Biochemist: Which surface of the target does the binder cover?

Structural biologist: The modelled site is a patch of strands and adjoining loops on the LytTR-type domain of MW2284, an uncharacterized HTH-type transcriptional regulator from Staphylococcus aureus.

Biochemist: The target sequence is: LVGYIDKEIHIINVSDVITFQVINKNVTAITSNQKFKLKLRLYELEKQLPQHFIRISKSEIVNKYYIEKLLLEPNGLIRMYLKDAHYTYSSRRYLKSIKERLSI

The starting antibody Fv is: VH: EVQLVESGAEVKKPGSSVKVSCKASGDSFSNLAISWVRQAPGQGLEWMGGIDLIYETTNYAQKFQGRVTITADESTSTAYMELSSLRSEDTAVYYCARLFRFLSSPSVSSNPMLVWGQGTTVTVSS VL: QSALTQPASVSGSLGQSVTISCTGSSSNIGYLGFVSWYQQHPGKAPNLMIYDNTRASGVSNRFSGSKSGNTASLTISGLQAEDEADYYCSSGTSNNEQVFGGGTKLTVL

Structure prediction before any mutation:
Amino acid sequence: LVGYIDKEIHIINVSDVITFQVINKNVTAITSNQKFKLKLRLYELEKQLPQHFIRISKSEIVNKYYIEKLLLEPNGLIRMYLKDAHYTYSSRRYLKSIKERLSI
Amino acid sequence: EVQLVESGAEVKKPGSSVKVSCKASGDSFSNLAISWVRQAPGQGLEWMGGIDLIYETTNYAQKFQGRVTITADESTSTAYMELSSLRSEDTAVYYCARLFRFLSSPSVSSNPMLVWGQGTTVTVSS
Amino acid sequence: QSALTQPASVSGSLGQSVTISCTGSSSNIGYLGFVSWYQQHPGKAPNLMIYDNTRASGVSNRFSGSKSGNTASLTISGLQAEDEADYYCSSGTSNNEQVFGGGTKLTVL
């Protein structure tokens, strides 16, 4: 997977990616060490990724192997705690798919 | 694992400014969110503001708006908090802290403070 | 004058349980606030104990948190001498700020 830091071109090992998310209109891969801009749209990326990457919202795809904890909020959303003290929420639109993909 | 080391104690005169540094060790500085909290002698904790290095945003407590500036230098892995127009009431220990960071929002943060620096004592005396 | 109200002090005997309350409003704890609890021993930096009813890494299972409406609670069971400290709750606000309670001094008898 090819990613960019400014004008530098980096080859990214997909297994090192904790999450993909849209930041300032750019699809961004976030690892423990760095963030990389991608020249793919999120839906294109979703079709290329291994099955353990799960779309959780319009703007985010998470690597399930980096999910450390899940909390089901009273409002029905899923709070996901990820590696390196990151957390995020699923959106309601994706809840059924998430529950099926995580068997919950 | 991130550790935070703050700059040394300072003694300042009223009306001056102080700039406290917070150096992160370990990897991931560009992925951090950092908050600043102070504690006056014998008093409780008071949030001052913070910076999110992924979204490149800052947020300040209303009480300190206009007097506090929070910045970061990624080349040195260091965050800074500068407080201007010092008064004796600004005598306190100033902590930096790494937050849990909410990845789906540019909010600078109302998040838990996972790792704390050791604190910097700032004394403002006339 | 803290946005979150805590008792100024609580006490308990060795081996017993205590609960420290933290009461806010619909603009903080009641507004999707992320309630956290910090322990602070004299002369030390605060230490995160509980976040959103979850124990932080390395924290004893004697510590537990709960939240209902505008009130959060920290419960410490099996009290030990080293639990004697100041305890602070915190929450985010609807204005994207963070607020702390005034702190509770726990005395272990």

Structural biologist: HC and LC mark its heavy and light chains, each numbered sequentially. However believable they seem, all structures and binding effects here are computed, not measured.

Biochemist: The start has no reliable bound pose, so HC Phe100, in CDR-H3, has no assignable contacts. Where does HC F100L land relative to the start?

Structural biologist: On par, with an equally poor prediction. The smaller side chain leaves the pose unresolved, and the start remains the incumbent, our best design so far.

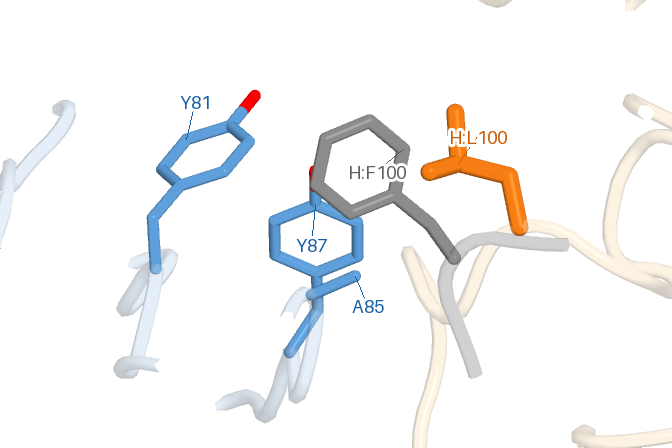
HC F100L, with the old side chain gray, the new one orange, and target Tyr81, Ala85 and Tyr87 blue. The close-ups each come from a single predicted structure, whose polar contacts are dashed; a bond that most other predictions lack is treated as absent in the text.

Biochemist: HC Ser104, in the same loop, also lacks defined partners. With HC S104L, is binding tightened or loosened?

Structural biologist: Seemingly neither; predicted binding stays just as poor. Trading a hydroxyl for a hydrophobic group yields no convincing pose, so the change is dropped.

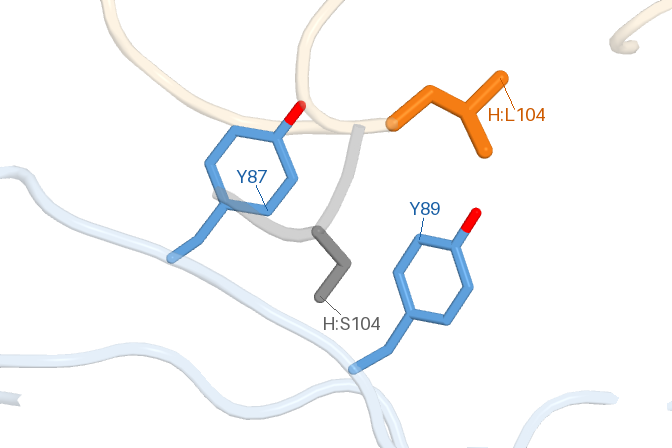
HC S104L with target Tyr87 and Tyr89, the old binder superimposed on the new pose.

Biochemist: HC Phe102 is likewise unplaced. Would HC F102N be expected to raise or lower binding?

Structural biologist: Raise it, most likely, and by a lot. A defined pose appears, with HC Asn102 against target Tyr87. Perhaps the phenyl ring keeps the loop from settling, though this contact alone doesn't explain the gain. This design becomes the incumbent.

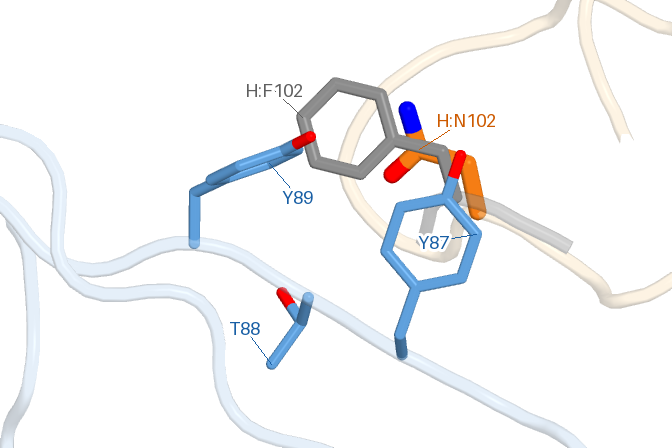
HC F102N with target Tyr87, Thr88 and Tyr89.

Biochemist: HC Ser104 now hydrogen-bonds to target Thr88 and the backbone of Tyr89. Does HC S104N weaken the interaction?

Structural biologist: No, the predicted interaction is essentially unaffected. Asparagine keeps both bonds and rests against both residues. HC Leu103 gains contacts, while LC Phe34 loses target Tyr87. Either small polar side chain seems adequate, and serine stays.

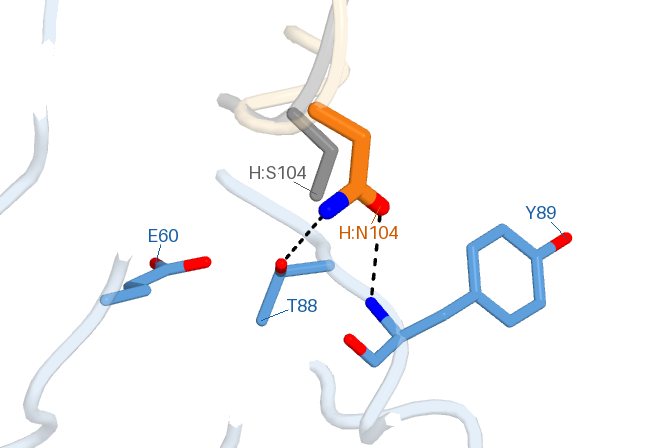
HC S104N with target Glu60, Thr88 and Tyr89.

Biochemist: HC Leu103 lies against target His86, and its backbone bonds to target Gln21 and the Tyr87 backbone. Where does HC L103W land relative to the incumbent?

Structural biologist: Far below it in the predictions. The binder can no longer be placed reliably. The indole may be too bulky where the two backbones must approach closely, so leucine stays.

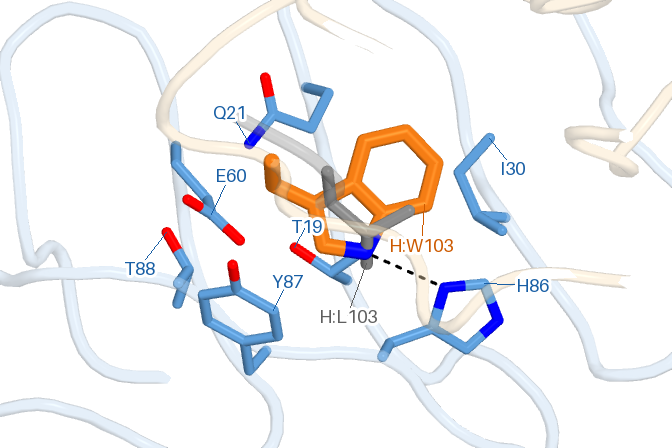
HC L103W with target Thr19, Gln21, Ile30, His86 and Tyr87.

Biochemist: In CDR-H1, HC Asn31 bonds to the target's Thr31 backbone and touches Gln34. HC Phe100 contacts target Ala85 and Tyr87. With HC N31L and HC F100L together, is binding tightened or loosened?

Structural biologist: Greatly tightened, by the look of the prediction. HC Leu31 nestles among target Ile30, Asn33, Gln34 and Lys35, while HC Leu100 keeps the ring's partners. Target Lys35 gains a salt bridge to HC Glu56, and a hydrogen bond to the HC Ile54 backbone replaces its packing with that residue. HC Leu31 plausibly buries nonpolar parts of this patch, but this comparison cannot divide the credit. Both changes enter the incumbent.

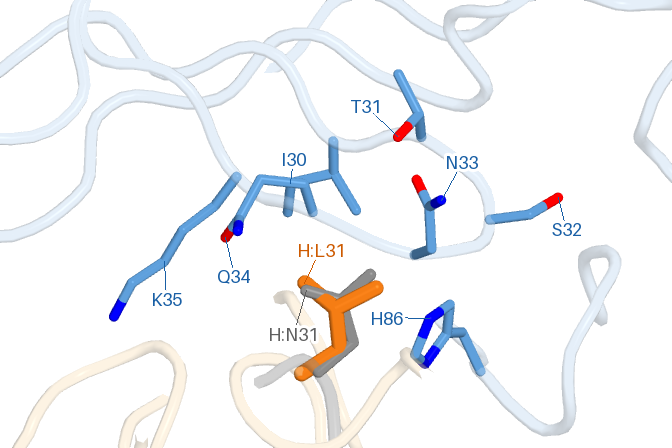
HC N31L with target Ile30 through Lys35 and His86.

Biochemist: So HC Leu31 covers that patch, and HC Asn102 touches target Tyr87. Would HC L31N with HC N102D be expected to raise or lower binding?

Structural biologist: Lower it, most likely, and sharply. HC Asn31 bonds to the target's Thr31 backbone but lacks leucine's packing, and HC Asp27 lets go of target Asn33. HC Asp102 still touches target Tyr87. Lost packing and a partly buried charge could both contribute, despite a new salt bridge from HC Glu74 to target Lys35. Neither change is kept.

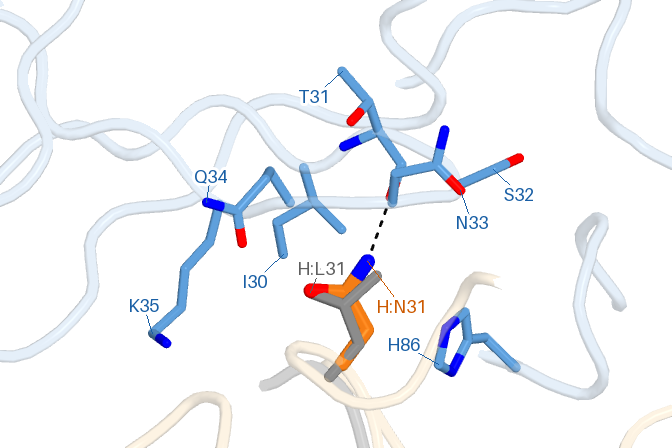
HC L31N with target Ile30 through Lys35 and His86.

Biochemist: HC Asn102 and HC Leu103 rest on target Tyr87 and His86, respectively. Does HC N102S with HC L103Y weaken the interaction?

Structural biologist: Yes, it weakens the modelled interaction. Serine still meets target Tyr87, and tyrosine spreads across target Thr19, Ile30, Leu82 and His86. However, hydrogen bonds to target Gln21, Asp84 and Ala85 disappear, as does the HC Glu56 salt bridge. The ring may displace the binder, though serine could share the blame. The incumbent stands.

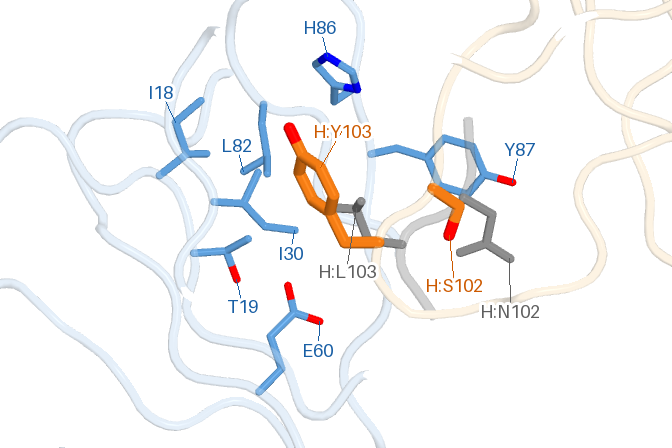
HC L103Y and HC N102S with target Thr19, Ile30, Leu82, His86 and Tyr87.

Biochemist: HC L103G removes the side chain lying against target His86. Where does that design land relative to the incumbent?

Structural biologist: Below it, as predicted here. Glycine preserves the backbone pairing with target Tyr87 but loses the His86 packing and Gln21 bond. Neighbouring residues gain hydrogen bonds, while HC Asn111 loses target Tyr87. Leucine stays, probably filling space that glycine leaves empty without the crowding of an aromatic ring.

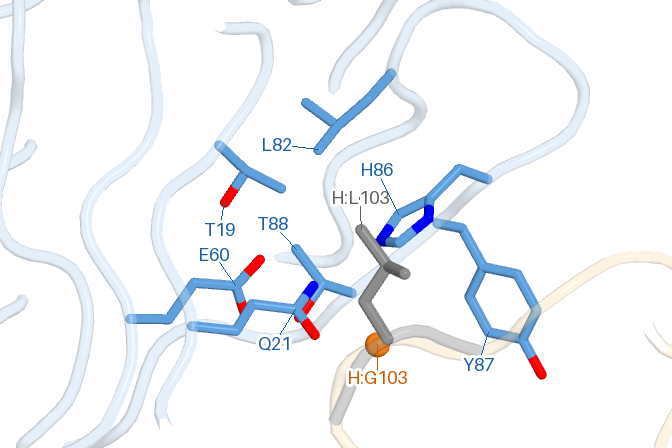
HC L103G with target Thr19, Gln21, Leu82, His86 and Tyr87.

Biochemist: HC Arg101 pairs its backbone with those of target Ala85 and Tyr87 and leans on His86. With HC R101H, is binding tightened or loosened?

Structural biologist: Tightened, going by the prediction. Histidine makes the same contacts, so they don't explain the gain. Shedding a long, flexible, positively charged side chain may help. This is the new incumbent.

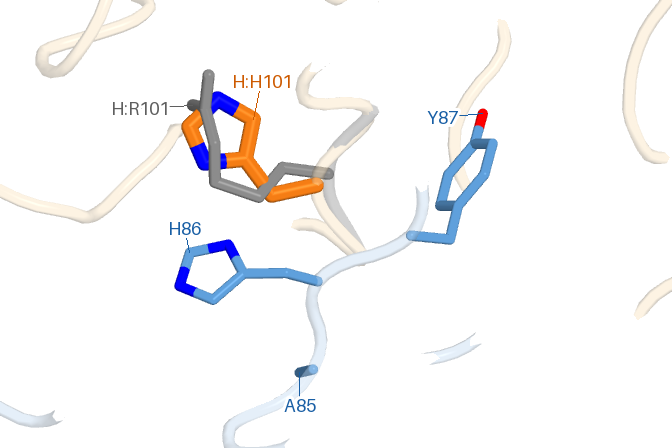
HC R101H with target Ala85, His86 and Tyr87.

Biochemist: HC Leu31 covers the target's Ile30 patch, and HC His101 runs along target Ala85 to Tyr87. Would HC L31N with HC H101R be expected to raise or lower binding?

Structural biologist: Lower it, most likely by a wide margin. Asparagine bonds to the target's Thr31 backbone and touches Gln34, but target Lys35 loses its bonds to HC Ile54 and HC Glu56. Arginine retains the backbone pairing without the packing against target His86. Both reversions plausibly cost something, and neither is kept.

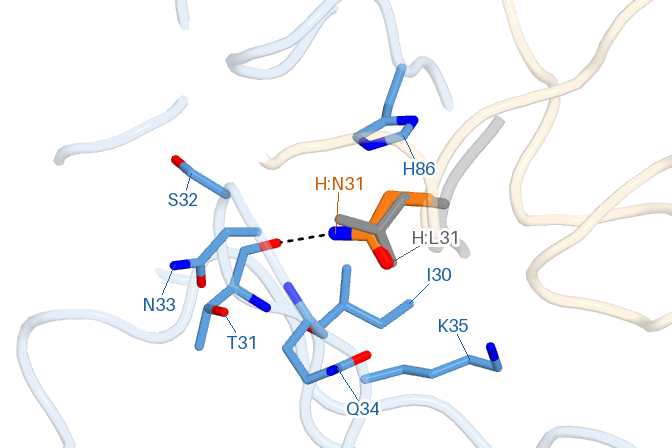
HC L31N with target Ile30 through Lys35 and His86.

Biochemist: HC Leu114, near the end of CDR-H3, only grazes target Ala85. Does HC L114M weaken the interaction?

Structural biologist: No, computed binding is essentially unaffected. Methionine finds no lasting contact with the target, suggesting a peripheral position. Leucine stays.

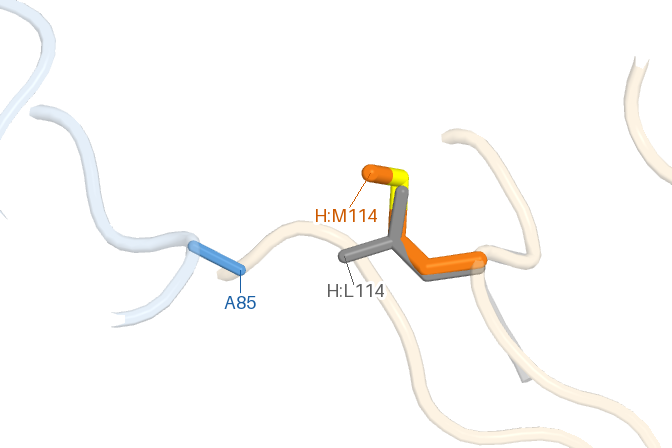
HC L114M with target Ala85.

Biochemist: HC Ser30 hydrogen-bonds to target Gln34, and HC Ser104 to target Thr88 and the Tyr89 backbone. Where does HC S30D with HC S104W land relative to the incumbent?

Structural biologist: Far below it, with no dependable pose predicted. Tryptophan may crowd a site suited to small polar groups, or aspartate may upset the bond to target Gln34. Their effects can't be separated, and both are dropped.

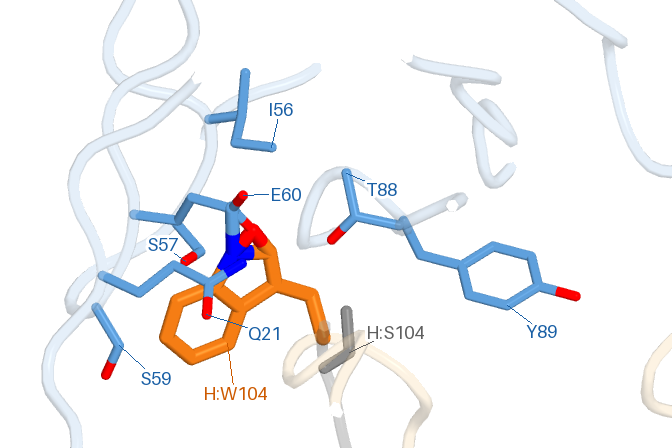
HC S104W with target Gln21, Ile56, Glu60, Thr88 and Tyr89.

Biochemist: HC Leu31 contacts target Ile30, Asn33, Gln34 and Lys35. With HC L31N alone, is binding tightened or loosened?

Structural biologist: Loosened, by the look of the model. Asparagine bonds to the target's Thr31 and Gln34 backbones but lies against only Gln34. Target Asn33 loses its bond to HC Asp27, and target Lys35 its bonds to HC Ile54 and HC Glu56. This isolates leucine's benefit, which probably comes from broader packing that also positions its neighbours. Leucine is retained.

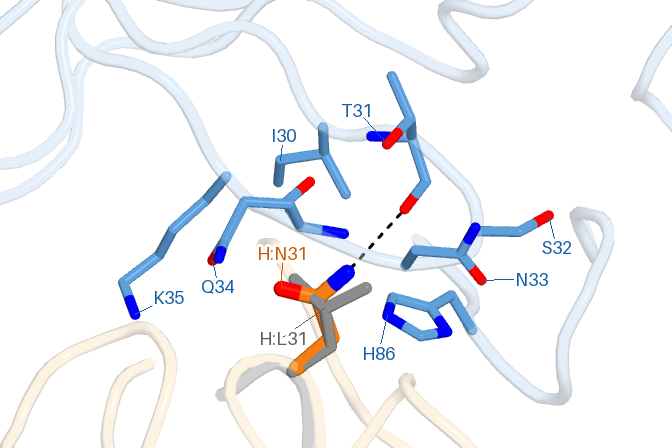
HC L31N with target Ile30 through Lys35 and His86.

Biochemist: HC His101 touches target His86 and pairs with the backbones on either side. Would HC H101S be expected to raise or lower binding?

Structural biologist: Neither; predicted binding is about the same. Serine keeps all those contacts, suggesting that histidine's advantage comes from replacing arginine rather than from its ring. The incumbent stands.

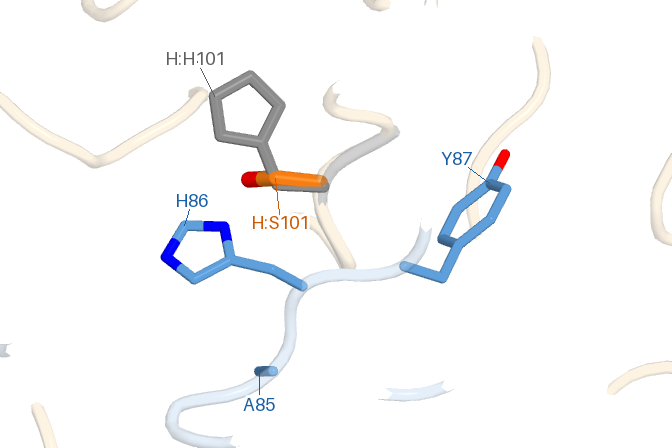
HC H101S with target Ala85, His86 and Tyr87.

Biochemist: Which design comes out best overall?

Structural biologist: The one carrying HC N31L, F100L, R101H and F102N. It has a well-defined modelled interface and is predicted to bind far better than the start.

Its sequence is: VH: EVQLVESGAEVKKPGSSVKVSCKASGDSFSLLAISWVRQAPGQGLEWMGGIDLIYETTNYAQKFQGRVTITADESTSTAYMELSSLRSEDTAVYYCARLLHNLSSPSVSSNPMLVWGQGTTVTVSS VL: QSALTQPASVSGSLGQSVTISCTGSSSNIGYLGFVSWYQQHPGKAPNLMIYDNTRASGVSNRFSGSKSGNTASLTISGLQAEDEADYYCSSGTSNNEQVFGGGTKLTVL

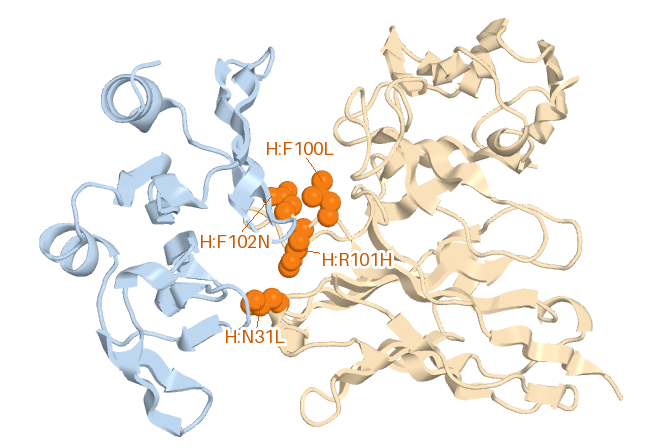
The whole final complex, with the target pale blue, the binder pale orange, and side chains that differ from the start as orange spheres.

Biochemist: What does this target want from a binder?

Structural biologist: The predictions favor a CDR-H3 that pairs its backbone with target Ala85 and Tyr87 through HC positions 101 and 103. Along that loop, they prefer histidine or serine to arginine at 101, asparagine to phenylalanine at 102, and a medium-sized hydrophobe, leucine, at 103. Small polar serine or asparagine suits HC 104. HC Leu100 fits, although no benefit is shown for it alone.

They also favor leucine at HC 31, covering target Ile30 and Asn33 through Lys35, with HC Glu56 forming a salt bridge to that lysine. The light chain adds contacts whose importance is untested: LC Phe34 and LC Asp52 meet target Arg79, and LC Tyr51 meets target Tyr81.

The predictions argue against tryptophan or glycine at HC 103 and asparagine at HC 31. HC Asp30, Asp102, Ser102, Tyr103 and Trp104 warrant caution, but each appears only alongside another change.